The binder covers a mostly helical face of a tail assembly chaperone from Schleiferilactobacillus harbinensis. One helix offers a mix of greasy and polar side chains, and a neighboring helical stretch adds several small ones. The binder is an antibody Fv, with a heavy chain (HC) and a light chain (LC). Every structure and binding outcome here is computed, not measured.

Target sequence: MEFTQIDASVLEISKPVSVPLTQGNVRKSMGIMREIAKAQLGAEEPDKISAADQDGETAEIKQTIAGLDAQLKIFDDVNDYVIDVLKLTKHQQQKLDDITFTQLTELAGSIAAHILGIADTQPTEDDQKSNGQ

Starting binder: VH: DVQLQESGPSLVKPSQTLSLTCSVTGDSITFRISSWIRKFPGNRLEYMGYVYLEEFIFYNPSLKSRISITRDTSKNQYYLDLNSVTTEDTATYYCANNVLRYWGQGTLVTVSA VL: DIVLTQSPATLSVTPGNSVSLSCRASQSVDDWLHWYQQKSHESPRLLIKFAKTLNSGIPSRFSGSGSGTDFTLSINSVETEDFGMYFCQQGDTLPFTFGGGTKLEIK

The two are predicted to dock like this:
Amino acid sequence: MEFTQIDASVLEISKPVSVPLTQGNVRKSMGIMREIAKAQLGAEEPDKISAADQDGETAEIKQTIAGLDAQLKIFDDVNDYVIDVLKLTKHQQQKLDDITFTQLTELAGSIAAHILGIADTQPTEDDQKSNGQ
Amino acid sequence: DVQLQESGPSLVKPSQTLSLTCSVTGDSITFRISSWIRKFPGNRLEYMGYVYLEEFIFYNPSLKSRISITRDTSKNQYYLDLNSVTTEDTATYYCANNVLRYWGQGTLVTVSA
Amino acid sequence: DIVLTQSPATLSVTPGNSVSLSCRASQSVDDWLHWYQQKSHESPRLLIKFAKTLNSGIPSRFSGSGSGTDFTLSINSVETEDFGMYFCQQGDTLPFTFGGGTKLEIK
Repeated sequence: MEFTQIDASVLEISKPVSVPLTQGNVRKSMGIMREIAKAQLGAEEPDKISAADQDGETAEIKQTIAGLDAQLKIFDDVNDYVIDVLKLTKHQQQKLDDITFTQLTELAGSIAAHILGIADTQPTEDDQKSNGQ
Repeated sequence: DVQLQESGPSLVKPSQTLSLTCSVTGDSITFRISSWIRKFPGNRLEYMGYVYLEEFIFYNPSLKSRISITRDTSKNQYYLDLNSVTTEDTATYYCANNVLRYWGQGTLVTVSA
Repeated sequence: DIVLTQSPATLSVTPGNSVSLSCRASQSVDDWLHWYQQKSHESPRLLIKFAKTLNSGIPSRFSGSGSGTDFTLSINSVETEDFGMYFCQQGDTLPFTFGGGTKLEIK
């Protein structure tokens, strides 16, 4: 079983967290990326707001709320991803609320990059090797 | 109201590096998947790659190690570098954001001696 | 790479009539199939996402159907502004790939 080491010092975890390179962790990392892509394409919200809208302000408000809800869903799913993959304790989970969105996304990105073996030259979906290939 | 604009040279010599900038207005690129695409003469489209959060990067294997996609969120810009170009890299280059939801108008880059 | 085959290559239609455009994938892409319109000298415009979902701001005369490998874009009562190129794109498997396009032109 191979492991990767994750720097989670942003959560006040002093030692690198050892994460196994299991198929489950690979699938979770790929899954979070697909969810992000799906949300950015607007698959979930909202449909047909511009069609025949007599109240443009109401439609614009609904569009803004839908966009914020979709963004919050992604952040919650990224939080859950970090918790699940790093196996965070309750105390460590509480520290996620104390870090910035930038710190959260950088941590999640680092976890996924290490698990997927991604670097500046990203492999194809059938290539999980490091950038040094 | 999201707008993308490609900028860079329209003529590049073989063996040089092609460098393009995508400037985005109306939306922050910080949490967006930012892509580059090119359209060859004859209308064939090729997905070149993306960058997301600097650590989620994909490059099409057809470009191998010649491609680099980077970004500067403080300028709301992202960049394409394509090394060692040949005449086969002559194409219209597009940037696209939110995966492929919003596209720039494209910029024609000709590779010629 | 997943090959997307579009047919027909060119479709001539009189405004007011309805048309259907085909896109076939070399392997299943589930519902990760998207449709774009590109008019001369313009940016591509996302019409249909995830096979069936109309993108914001797109007229309801556009619709999409299919899943897996066989997909259809339908335009009910074509209008003069609808003429141009239409291409499909799969987002299921990297690298993302595009169809060769269907040119919709006035008869």

Numbering runs sequentially along each chain, without an antibody scheme. Binder residues carry HC or LC, and unprefixed residues belong to the target. Each trial modifies the template, the best design so far.

The first trial, HC I57L + HC Y59L, gives a predicted binder as good as the template, which stays. In CDR-H2, HC I57 only grazes I118 and Q122, and leucine still grazes I118. Neither residue at HC 59 makes steady contact, so there seems little to lose.

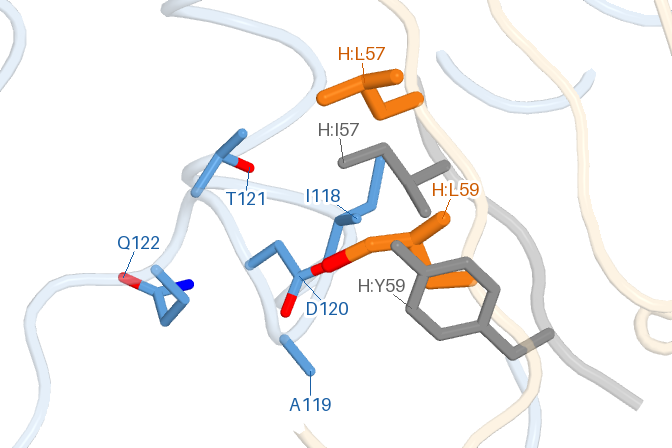
HC I57L + HC Y59L near target I118 to Q122, with old side chains gray, new ones orange and target residues blue. Dashes in these pictures mark polar contacts in a single prediction; the description keeps to bonds found in a majority of the models.

What LC D92L does in the model is leave binding as it was. This CDR-L3 aspartate forms a salt bridge and a backbone hydrogen bond with R34. Leucine keeps the backbone bond and packs against the arginine, perhaps making up for the lost charge pair. The template is unchanged.

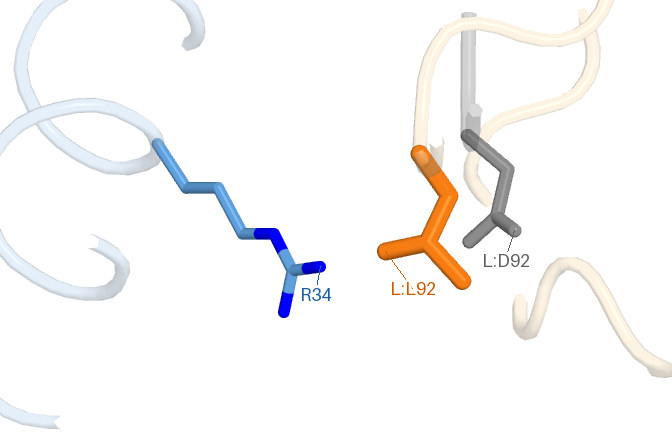
LC D92L beside target R34.

With HC F56L, the predicted interaction gains strength. Phenylalanine lies against M33, G109 and A112, while leucine, in a shifted pose, meets M33, A113 and L116. A smaller, branched side chain may fit this nonpolar patch more easily. The variant becomes the template.

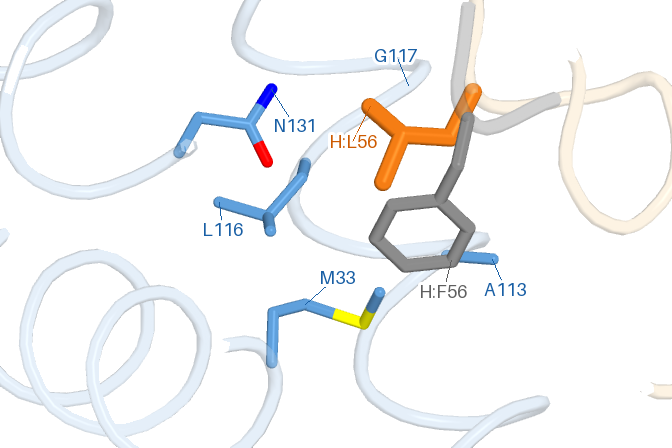
HC F56L with target M33, A113 and L116, the old binder overlaid on the new pose.

LC T93D + LC L94F makes no predicted difference to binding and is set aside. The original CDR-L3 pair brushes K129 and rests on N131 and G132, at the target's C-terminal end. Neither replacement holds a steady contact, suggesting that this tail contributes little.

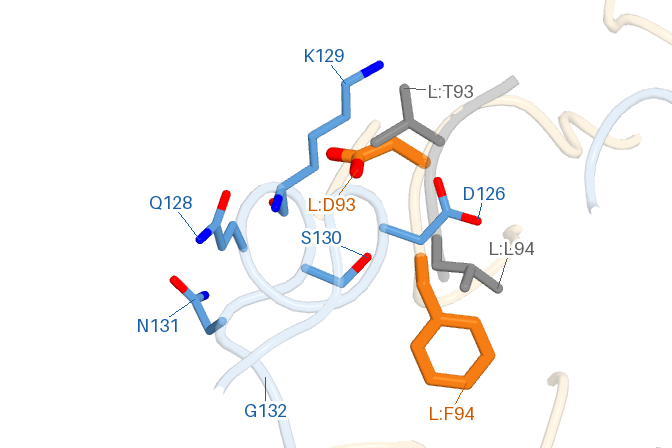
LC T93D + LC L94F near target K129, N131 and G132.

The HC Y52W variant is expected to lose affinity, so tyrosine stays. It sits against M33, G109 and A113, whereas tryptophan touches M33 and I36. The larger ring may be awkward between the helices: the pose moves, and HC L56 trades L116 for I118.

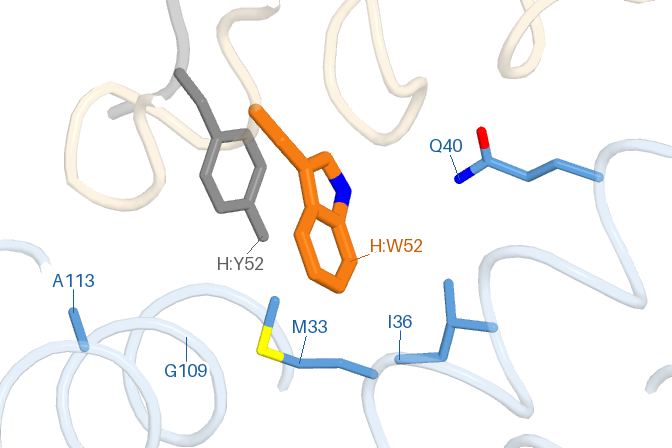
HC Y52W among target M33, I36, G109 and A113.

HC E54K + HC R101L is a better predicted binder and takes over as the template. In CDR-H2, HC E54 has no steady partner, but lysine packs against E106 and forms a backbone hydrogen bond with it. Removing a negative charge beside that glutamate plausibly helps. In CDR-H3, leucine keeps the arginine's contact with L41 while giving up a salt bridge to E45 and a hydrogen bond to the Q40 backbone. Either substitution could be responsible for the gain.

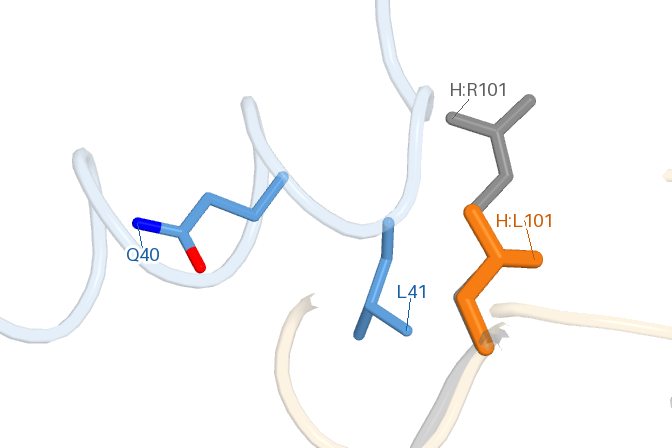
HC R101L beside target Q40 and L41, the old binder overlaid on the new pose.

LC K52S + LC D92L leaves modelled binding where it was and is not kept. Neither lysine nor serine at LC 52, in CDR-L2, steadily reaches the target. At LC 92, packing on R34 again replaces the salt bridge, and the backbone bond survives.

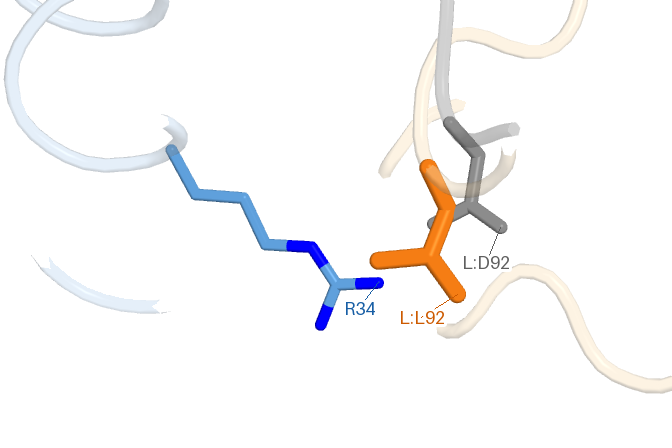
LC D92L next to target R34.

With HC R32K + HC Y52I, the predicted interaction loses strength against the template. At HC 32, in CDR-H1, both residues merely skim Q40. The clearer change is at HC 52, where tyrosine packs against M33 and I36 but isoleucine hardly reaches them. Alongside the tryptophan result, this suggests tyrosine is about the right size, although the lysine may share the blame. Both substitutions are dropped.

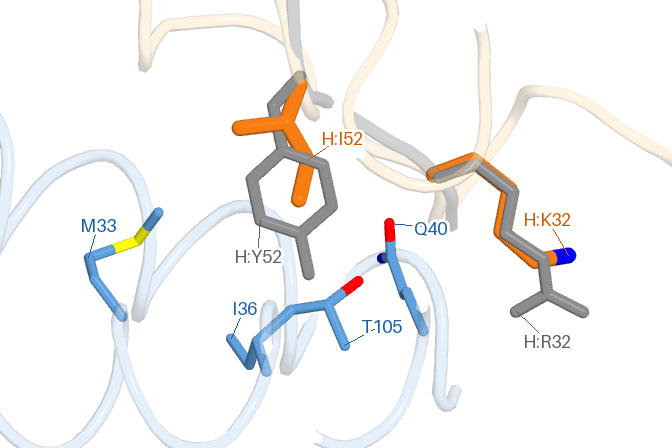
HC R32K + HC Y52I near target M33, I36 and Q40.

HC L56R + LC D92S makes predicted binding far worse and is discarded. No reliable pose emerges, so the new contacts are unknown. In the template, HC L56 nestles among M33, G109, A112, A113 and I118, probably a poor home for a long, charged arginine. Serine also removes the charge pair with R34, and the two effects cannot be separated.

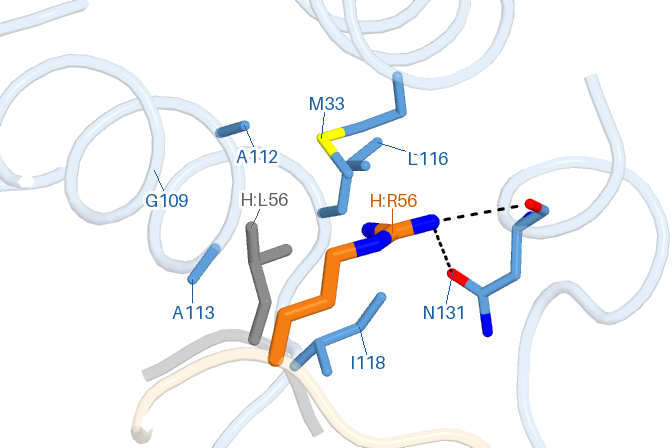
HC L56R with target M33, G109, A112, A113 and I118.

The HC L56M + HC Y59N variant should keep the template's affinity, by prediction, and does not replace it. Methionine, flexible and nonpolar, reaches the same residues as leucine. Asparagine at HC 59 only brushes D120, where tyrosine had no steady contact.

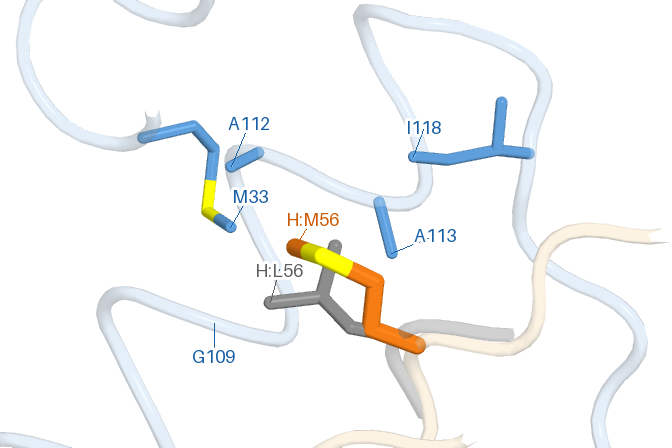
HC L56M against target M33, G109, A113 and I118, the old binder overlaid on the new pose.

HC I33A + HC V99I is a worse predicted binder, so the template stands. In CDR-H1, alanine keeps the backbone hydrogen bond to Q40 but loses isoleucine's contact with A37. In CDR-H3, HC 99 still touches A37 but moves from L41 to Q40. As the pose shifts, HC F31 leaves T102 and T105. Poorer packing along the helix is a reasonable explanation, though neither substitution is tested alone.

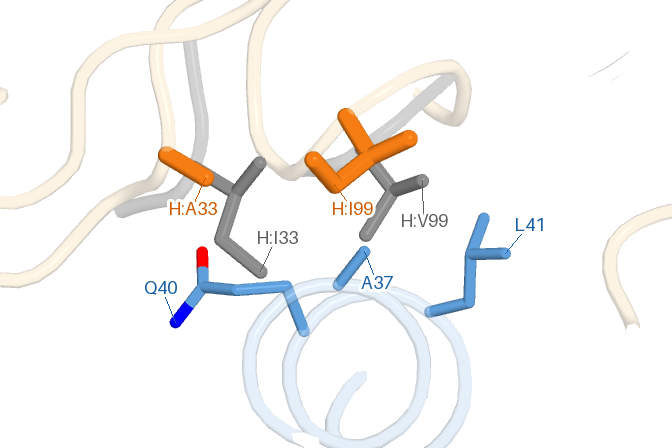
HC I33A + HC V99I along target A37, Q40 and L41, the old binder overlaid on the new pose.

HC F31L + HC L56Q leaves computed binding about the same and is not carried forward. In CDR-H1, leucine preserves phenylalanine's backbone bond to Q40 and its packing on F101, T102 and T105. Glutamine at HC 56 loses A112, keeps M33, A113 and I118, and hydrogen-bonds to the G109 backbone. Its neighbors gain backbone bonds to I118 and D120. The patch apparently accepts a neutral polar group that finds a partner.

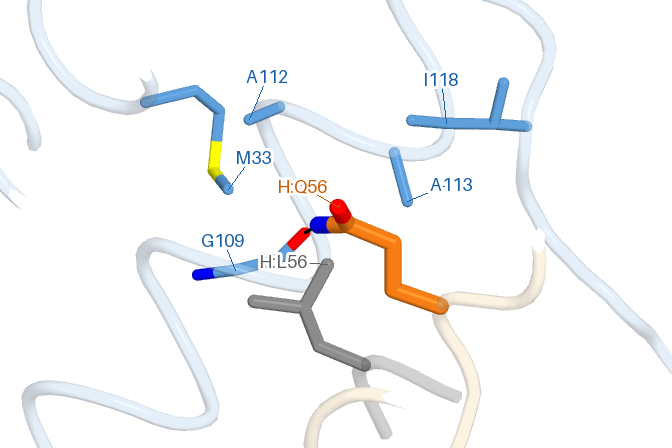
HC L56Q among target M33, G109, A112, A113 and I118.

With LC D92L alone on the current template, the predicted interaction keeps its strength, and aspartate stays. Leucine once more packs on R34 and retains the backbone bond, while HC L56 slips off I118. The salt bridge looks replaceable.

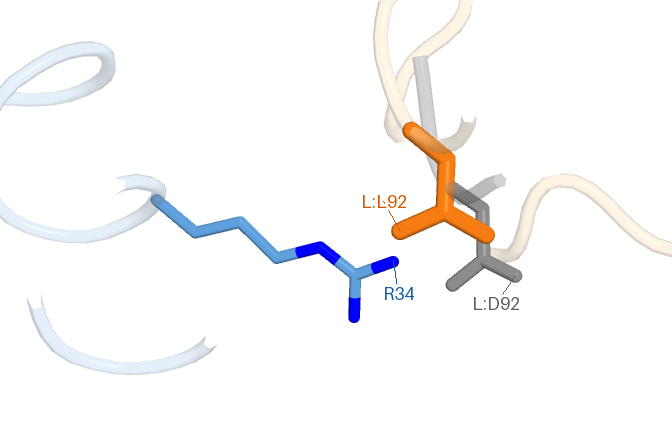
LC D92L alongside target R34.

HC I33F + HC L53S improves predicted binding and becomes the template. Isoleucine packs on A37 and Q40, while phenylalanine spreads across M33, I36 and A37, keeping the backbone bond to Q40. In CDR-H2, HC 53 switches from T105 to E106 on becoming serine. HC Y52 moves from M33 to T105, and HC F31 picks up F75. The ring's broader nonpolar coverage is an appealing explanation, but the serine may contribute too.

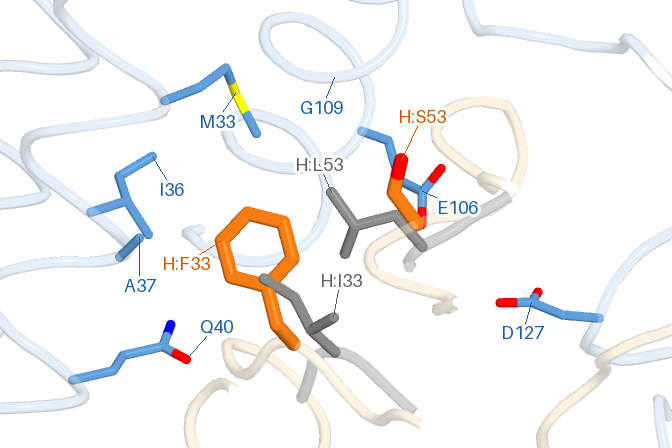
HC I33F + HC L53S with target M33, I36, A37, Q40 and E106.

The HC F31Y variant is expected to match the template's affinity and is not adopted. Tyrosine keeps the backbone bond to Q40 and the packing on F75, F101 and T105, and it hydrogen-bonds to T102 where phenylalanine packed. That exchange appears roughly even.

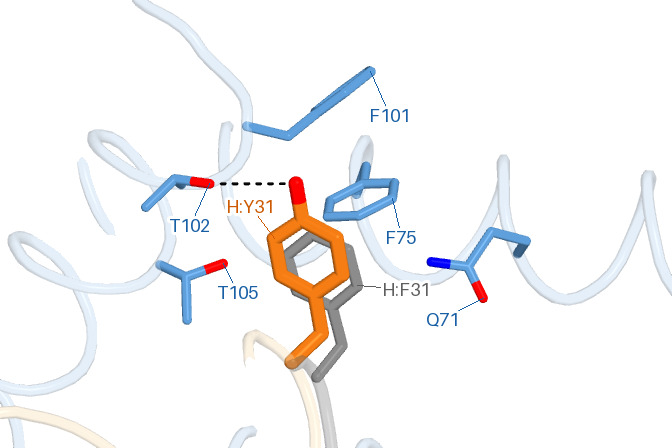
HC F31Y near target F75, F101, T102 and T105.

The best design overall carries HC I33F + HC L53S + HC E54K + HC F56L + HC R101L, with the light chain unchanged. It is predicted to bind far better than the start, with a confidently modelled interface.

Final binder: VH: DVQLQESGPSLVKPSQTLSLTCSVTGDSITFRFSSWIRKFPGNRLEYMGYVYSKELIFYNPSLKSRISITRDTSKNQYYLDLNSVTTEDTATYYCANNVLLYWGQGTLVTVSA VL: DIVLTQSPATLSVTPGNSVSLSCRASQSVDDWLHWYQQKSHESPRLLIKFAKTLNSGIPSRFSGSGSGTDFTLSINSVETEDFGMYFCQQGDTLPFTFGGGTKLEIK

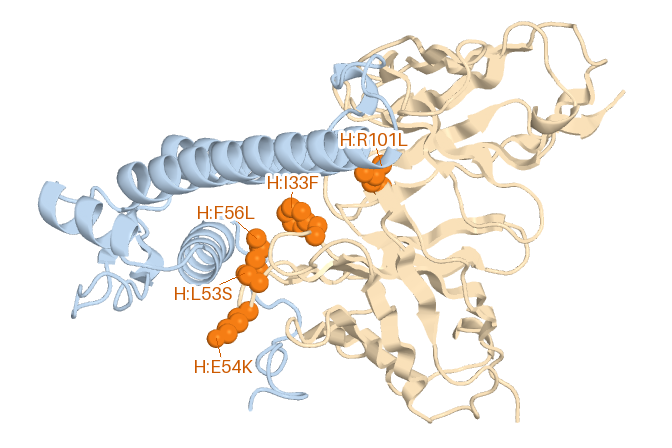
The final complex, with the target pale blue, the binder pale orange and side chains that differ from the start as orange spheres.

The predictions favor nonpolar coverage of M33, I36, A37 and L41, anchored by backbone hydrogen bonds from HC 31 and HC 33 to Q40. The best combination has phenylalanine at HC 33, tyrosine at HC 52, valine at HC 99 and leucine at HC 101, with serine and lysine at HC 53 and HC 54 facing E106. HC 31 accepts phenylalanine, tyrosine or, in a paired change, leucine. HC 56 favors leucine over phenylalanine, and methionine and glutamine appear tolerable. On the light chain, LC W32 and LC F50 cover R34, K38 and L41, though neither was varied, and LC 92 takes aspartate or leucine.

The models argue against tryptophan at HC 52. On the evidence of paired changes, they also discourage isoleucine there, arginine at HC 56 with serine at LC 92, and alanine at HC 33 with isoleucine at HC 99. The peripheral substitutions tried at HC 57, HC 59, LC 52, LC 93 and LC 94 offer no predicted gain.